The target was the bacterial regulatory protein RecX.

Target sequence: MKTAEGERKAAQRKPATALSTAVRLLSARPYSERKLREKLTRKFSREEIDYAIQRLKDERLLNDRKYAEDFVRARLAARPRTGVALLRDLFQRGVPRTIAQDVVKELAPKESDEKLARELVRRKATHYAGLDEQTRWRRLSSFLARRGFSFDVIQKVLRLPPEGETEE

Starting minibinder sequence: DDDDDAADFEALLDAVENARSRNDIRYHLRLLRIMIEELSRSSGPNAARFLKRLKRIYRRFKARLQ

Every structure and outcome described here came from computer prediction, and none was measured at the bench.

## Mutant 1: R30K, L31Q, M35F

All three positions lay on the binder's second helix. R30 rested against target L61, L31 against target V23, L26, S27 and L61, and M35 against target V23 and R24.

Predicted binding was much weaker than for the starting design, which remained the parent. No reliable bound arrangement emerged. A polar glutamine among hydrophobic side chains was a plausible cause, although simultaneous substitutions cannot be judged separately.

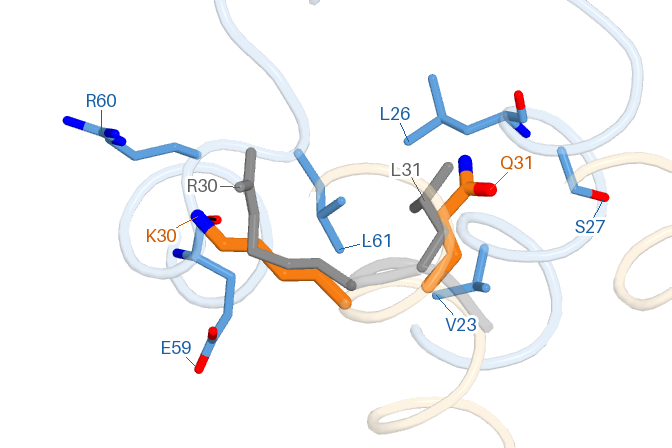
L31Q and R30K near target V23, L26, S27 and L61, with old side chains gray, new ones orange and target residues blue. The close-ups each come from a single predicted structure, whose polar contacts are dashed; the discussion ignores those that don't recur across predictions.

## Mutant 2: D5E, N23E, R41A

On binder helix 1, D5 formed a salt bridge with target R24. On helix 2, N23 had no regular partner and R41 grazed target K14.

This mutant scored above the parent and replaced it. The binder shifted, E5 and A41 made no lasting contact, E23 just reached target K66, and M35 gained packing against target S20. Attraction between glutamate and lysine may have helped, as may the new seating.

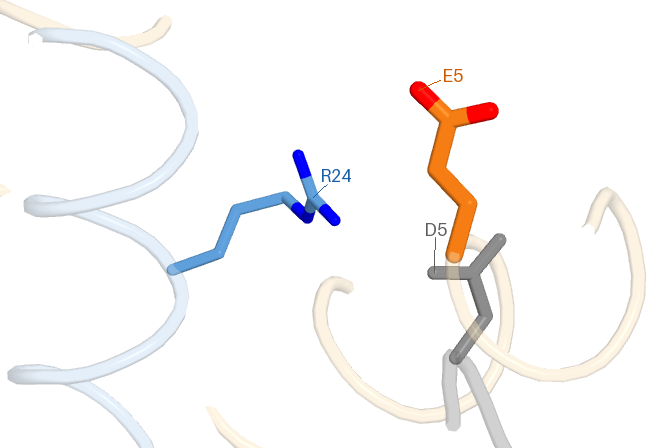
D5E beside target R24.

## Mutant 3: F9R, L12V, E38R

On helix 1, F9 had no steady target contact and L12 leaned on target S27. E38, on helix 2, hydrogen-bonded to target T17 and lay against target L19 and S20.

Computed binding went down sharply, and the binder could not be placed with confidence. Arginine's side chain cannot accept a hydrogen bond as glutamate's can, which made E38R a reasonable suspect.

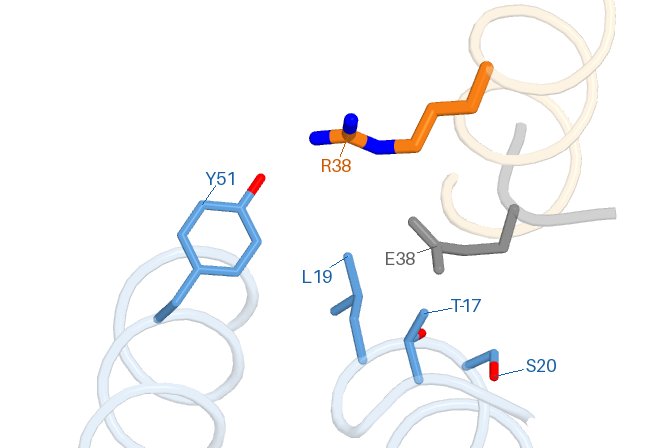
E38R, laid onto the parent's pose, near target T17, L19 and S20.

## Mutant 4: Y27M, M35Y, E37Y

Y27, on helix 2, pressed against target L61 and hydrogen-bonded to its backbone. M35 covered target S20 and V23, while E37 formed a salt bridge with target R55.

The mutant scored far below the parent and gave no dependable complex. Removing both the tyrosine hydroxyl and the acidic charge probably cost polar contacts, and a ring at position 35 may have crowded the interface.

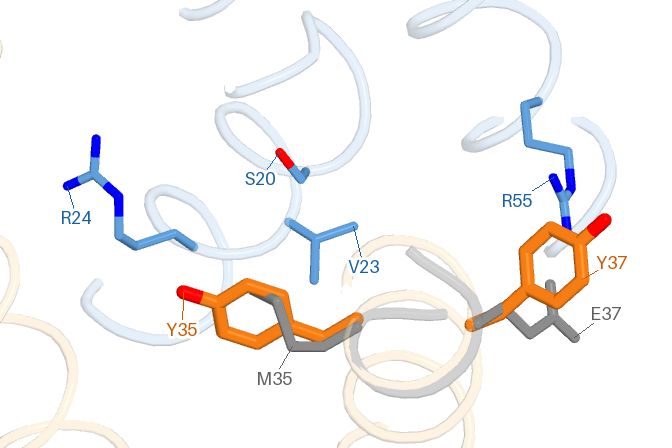
M35Y and E37Y with target S20, V23, R24 and R55.

## Mutant 5: Y27A, E37P, E38R

Each replaced residue had supplied a polar link: Y27 to the backbone of target L61, E37 to target R55, and E38 to target T17.

Predicted binding was far weaker, with the binder's position unresolved. Besides endangering those links, the set put proline inside helix 2. Proline lacks the backbone NH that helices use for hydrogen bonding, so it may have distorted the binding surface.

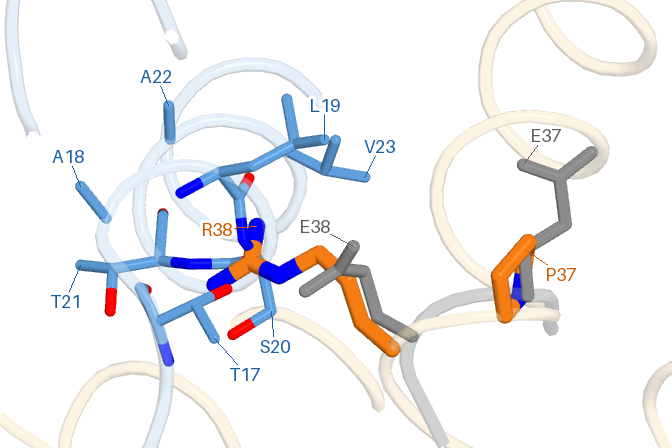
E38R and E37P, overlaid on the parent's pose, beside target residues T17 through V23.

## Mutant 6: F9W, M35H, E38L

F9 had no regular partner on RecX. M35 met target S20 and V23, and E38 combined its bond to target T17 with packing against target L19 and S20.

Computed binding went down. In a shifted pose, W9 remained unengaged, H35 met target V23 and R24, and L38 kept only target L19. Binder I34 also lost target L19. New contacts elsewhere, including a salt bridge from D8 to target R29, apparently did not repay these losses.

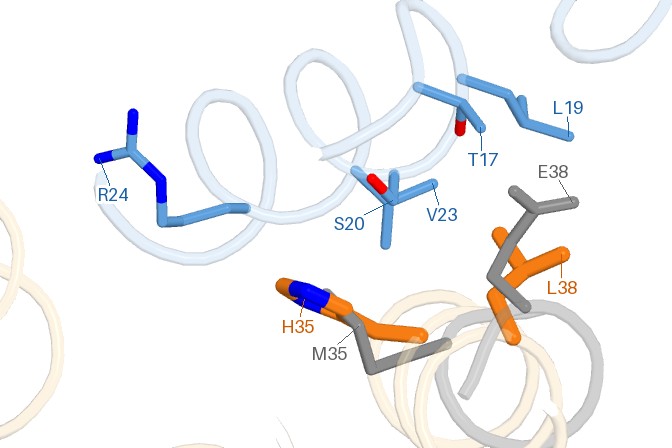
M35H and E38L with target T17, L19, S20, V23 and R24.

## Mutant 7: L12V, R30K, S43P

L12 touched target S27, and the loop residue S43 had no steady partner. R30 bonded to the backbone of target E59 and rested on target L61, but sat near the positive charge of target R60.

Predicted binding was stronger, making this the new parent. K30 kept both useful contacts without the close approach to target R60, which probably eased repulsion. V12 brushed target V23, R24 and S27, P43 stayed unengaged, and a shift brought binder A15 and H28 onto target S27. Both R30K and L12V had appeared in losing mutants, so a poor result need not condemn every substitution in it.

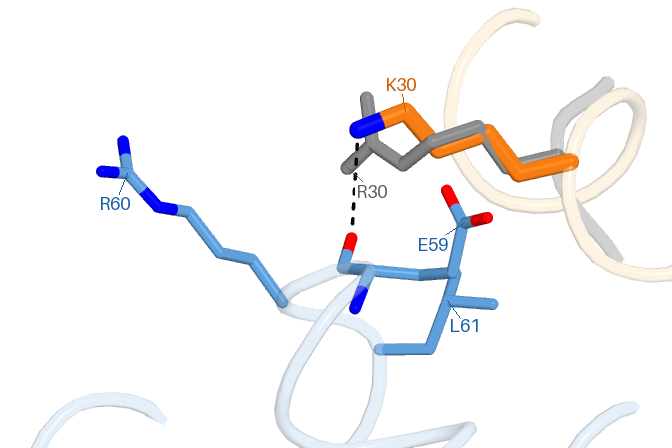
R30K beside target E59, R60 and L61.

## Mutant 8: E5L, L31A, M35L

E5 grazed target K14, L31 nestled among target V23, L26, S27 and L61, and M35 lay on target S20 and V23.

This combination scored below the parent. L35 preserved methionine's contacts, and the binder shifted so that its N-terminal end gained others, including a backbone hydrogen bond from L5 to target K14. A31, however, only skimmed target V23 and L61. The lost hydrophobic packing likely outweighed the gains at the edge.

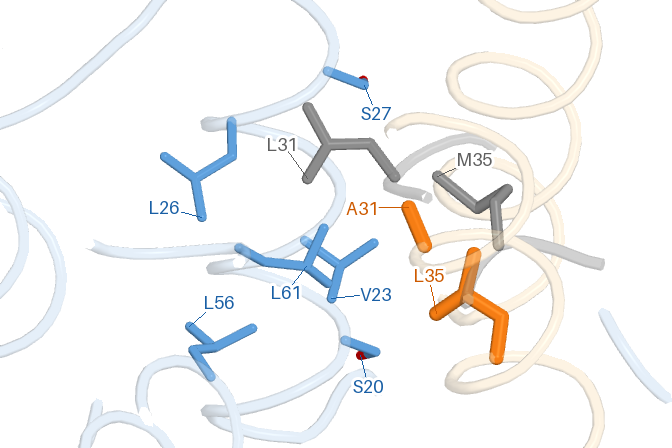
L31A and M35L with target S20, V23, L26, S27 and L61.

## Mutant 9: A11L, V12L, L31W

On helix 1, A11 lightly touched target S27, and V12 skimmed target V23, R24 and S27. L31 occupied the patch formed by target V23, L26, S27 and L61.

Computed binding fell steeply, leaving no trustworthy placement. All three side chains had grown, and tryptophan in particular may have been too large for a space that suited leucine.

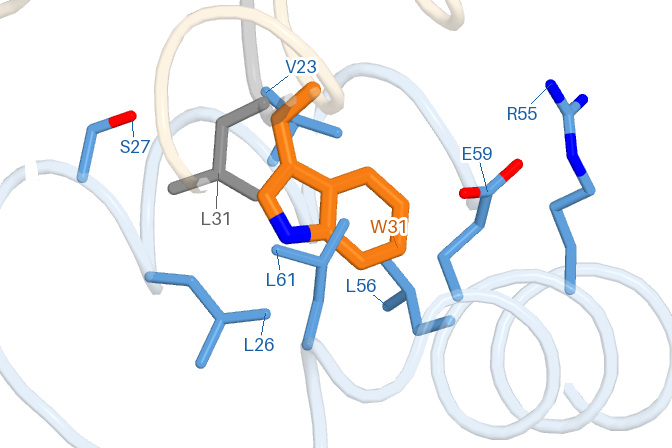
L31W, superimposed on the parent's pose, among target V23, L26, S27 and L61.

## Mutant 10: K30T, E37L, E38Q

K30 contacted target L61 and the backbone of target E59. E37 paired with target R55, and E38 engaged target T17 and L19.

The result scored far below the parent, and its contacts could not be reliably assigned. Threonine was probably too short to stand in for lysine, leucine could not form a salt bridge, and neutral glutamine may have been a poorer partner for target T17.

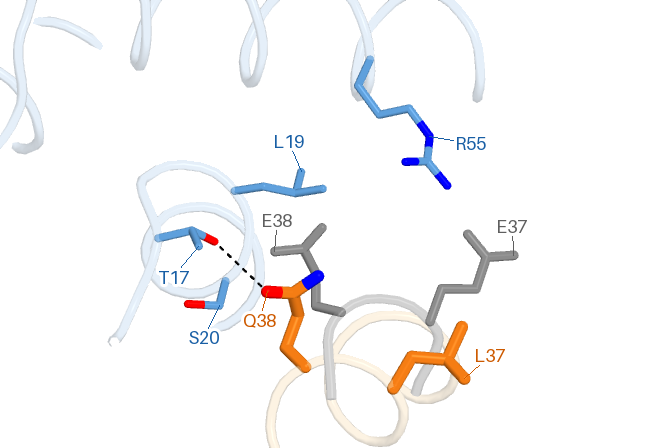
E38Q and E37L with target T17, L19, S20 and R55.

## Mutant 11: D8I, M35Q, K52A

D8, on helix 1, lay against target R24 and formed a salt bridge with it. M35 covered target S20 and V23, while K52, on helix 3, had no regular target contact.

Computed binding went up, and all three substitutions were carried forward. Q35 retained the packing and added hydrogen bonds to the side chain and backbone of target S20. I8 still lay against target R24, and A52 stayed unengaged. The pose shifted, taking A15 and L31 off target S27. Glutamine, with roughly methionine's reach but a polar tip, offered the likeliest explanation, though it was not tested alone.

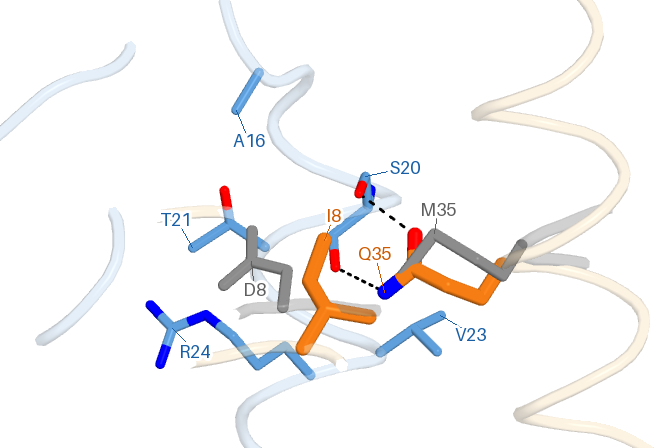
M35Q and D8I with target S20, V23 and R24.

## Mutant 12: I8Q, Y27W, L31Y

I8 rested on target R24, Y27 held target L61 through packing and a backbone hydrogen bond, and L31 met target V23, L26 and L61.

Predicted binding was much weaker, and no convincing complex formed in the model. Two enlarged side chains, one helical turn apart, may have overcrowded the surface around target L61. Tryptophan also lacked tyrosine's hydroxyl.

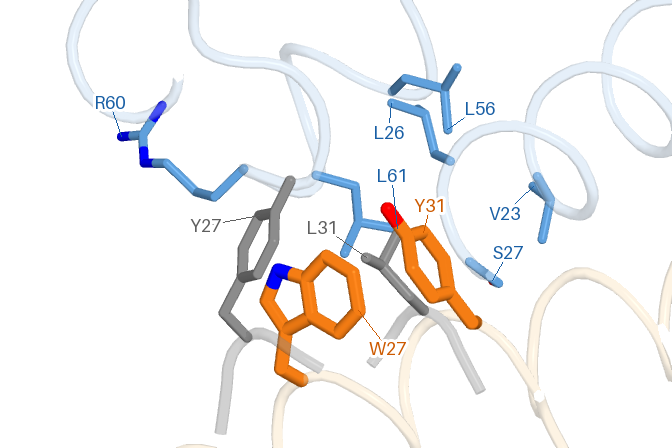
L31Y and Y27W near target V23, L26, S27 and L61.

## Mutant 13: D1G, D2F, L51A

At the binder's N-terminus, D1 just reached target R13. Neither D2 nor the helix 3 residue L51 consistently touched RecX.

The mutant scored below the parent. None of the new residues held a target contact, yet Q35 lost its bond to the backbone of target S20. Contacts at the substituted positions did not readily explain this, leaving an indirect effect on the binder's fold as one possibility.

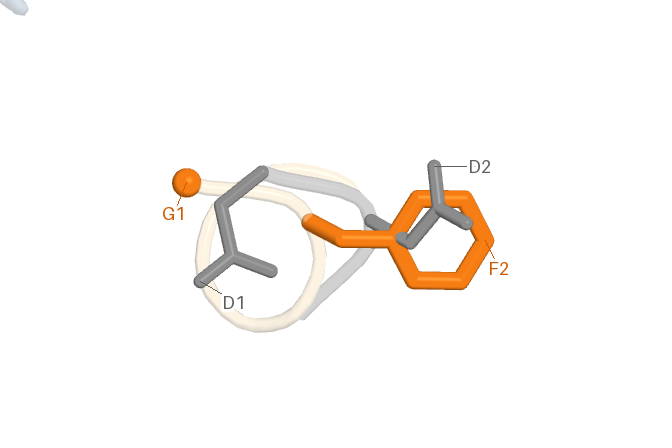
D1G and D2F, with the parent laid onto the new pose and no target residue near enough to draw.

## Mutant 14: L31G, Q35L, E37Y

L31 sat against target V23, L26 and L61. Q35 hydrogen-bonded to target S20, and E37 paired with target R55.

Computed binding dropped a long way, and the binder's placement became uncertain. Glycine offered no side chain and tends to destabilize helices, while leucine and tyrosine could not reproduce the hydrogen bonds and charge pair. Helix 2 probably lost its hold in several places.

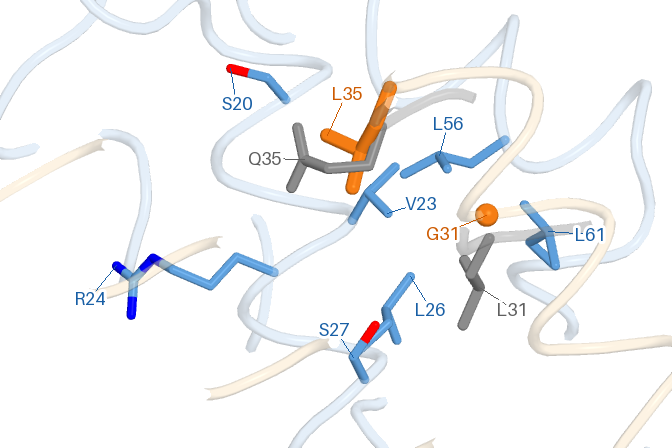
Q35L and L31G with target S20, V23, L26 and L61.

## Mutant 15: D1G, I34L, Y58H

D1 brushed target R13, and I34, on helix 2, packed against target L19 and V23. Y58, on helix 3, had no steady target partner.

Predicted binding was far weaker. Contacts at positions 1 and 58 were unchanged, but L34 traded target L19 for target L61, and Q35 lost its hydrogen bonds to target S20. Leucine matches isoleucine in size but branches farther from the backbone, which may have spoiled the fit.

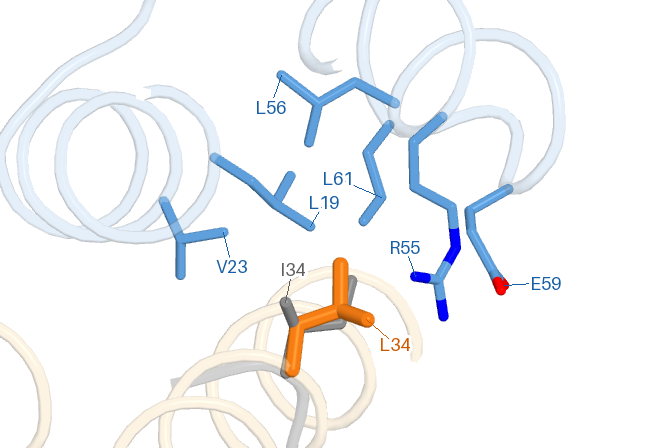
I34L among target L19, V23 and L61.

## Mutant 16: A7Q, E23Q, E38S

A7, on helix 1, lay against target R24, and E23 formed a salt bridge with target K66. E38 bonded to target T17 and rested on target L19 and S20.

This set scored far below the parent. Q7 only grazed target R24, Q23 had no lasting partner, and S38 scarcely reached target S20. L31 regained target S27, but losing polar anchors at both ends of helix 2 likely mattered more.

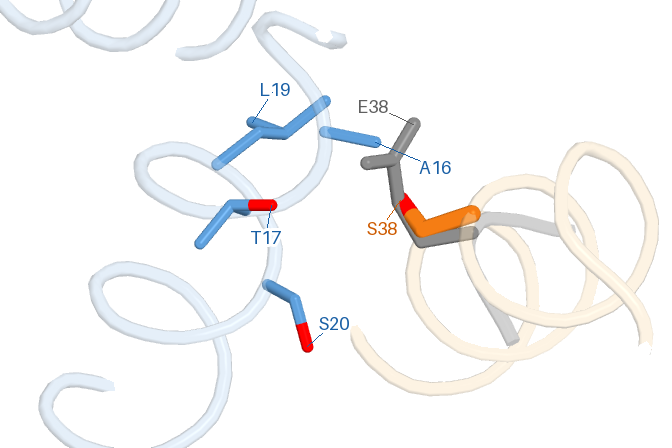
E38S beside target A16, T17, L19 and S20.

## Mutant 17: K30R, L31F, Q35M

K30 engaged target E59 and L61, L31 contacted target V23, L26 and L61, and Q35 bonded to target S20 while touching target V23.

Computed binding went down heavily, with no credible pose to inspect. Both reversions restored residues that earlier parents had accommodated, so suspicion fell mainly on phenylalanine. It is hydrophobic like leucine, but its rigid ring may not have fitted.

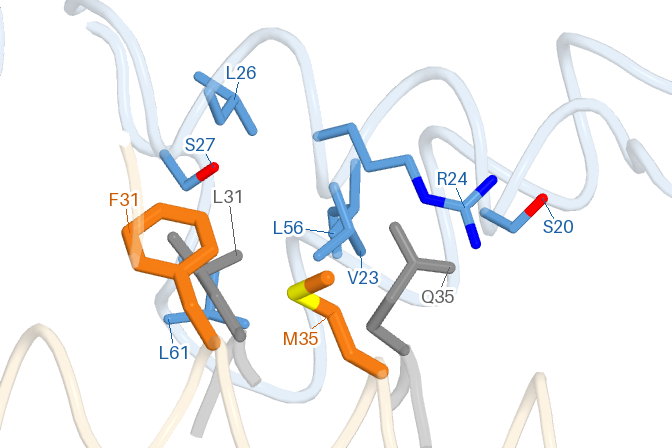
L31F and Q35M near target S20, V23, L26 and L61.

## Mutant 18: A7R, A11G, I34L

A7 touched target R24, A11 lay against target R24, S27 and A28, and I34 spanned target L19 and V23.

Predicted binding was much weaker than the parent's. R7 put a positive charge near target R24, G11 kept only a faint contact with target S27, and L34 again exchanged target L19 for target L61. Repulsion and poorer packing probably acted together.

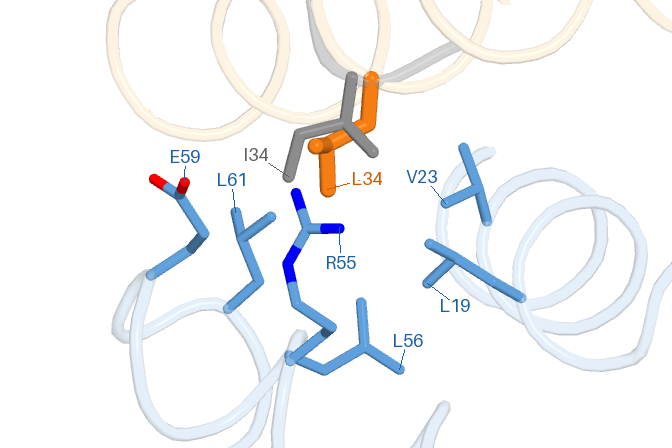
I34L with target L19, V23, E59 and L61.

## Mutant 19: A7R, Y27R, I34L

In the parent, A7 met target R24, Y27 held the side chain and backbone of target L61, and I34 covered target L19 and V23.

The mutant scored below the parent. R7 lay against target R24, close to its positive charge and that of target K43. R27 merely brushed target L26 and L61, and L34 met target V23 and E59. Repulsion and lost contacts plausibly explained the decline, but not why it was milder than in mutant 18.

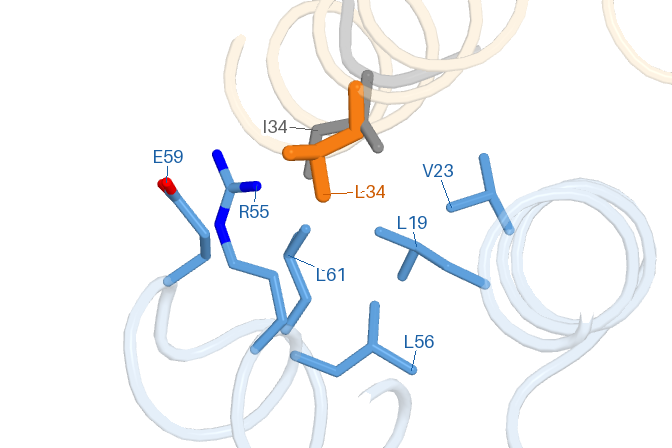
I34L near target L19, V23, R55 and E59.

## The final design

Mutant 11 was the best design overall and scored far above the start. It carried D5E, D8I, L12V, N23E, R30K, M35Q, R41A, S43P and K52A.

Final sequence: DDDDEAAIFEAVLDAVENARSREDIRYHLKLLRIQIEELSASPGPNAARFLARLKRIYRRFKARLQ

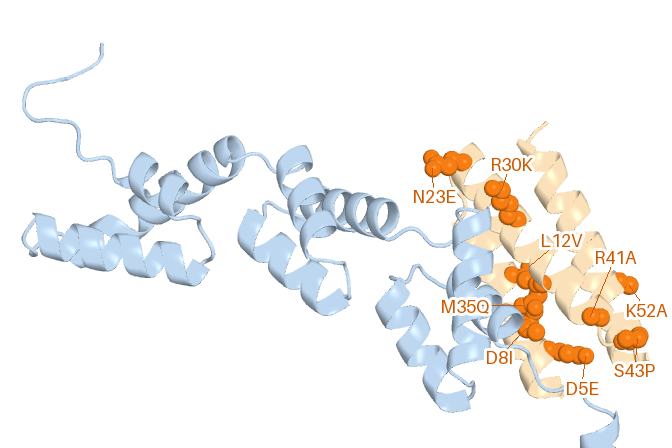
The final complex, with RecX pale blue, the binder pale orange and side chains that differ from the start as orange spheres.

The predictions favored an interface carried by binder helix 2, with leucine at 31 against target V23, L26 and L61, and isoleucine at 34 against target L19 and V23. Around this hydrophobic center they favored side chains that both packed and hydrogen-bonded: Y27 to the backbone of target L61, K30 to the backbone of target E59, Q35 to target S20, and E38 to target T17. Glutamates at 23 and 37 complemented target K66 and R55, while nonpolar A7, I8 and A11 on helix 1 lay against target R24.

Because substitutions always came in groups, each preference remained an inference. The predictions argued against smaller, polar or aromatic residues at binder position 31, leucine at 34, rings at 35, and replacing Y27, E37 or E38. They also disfavored proline or glycine within the contacting helices, and arginine beside target R24 or R60.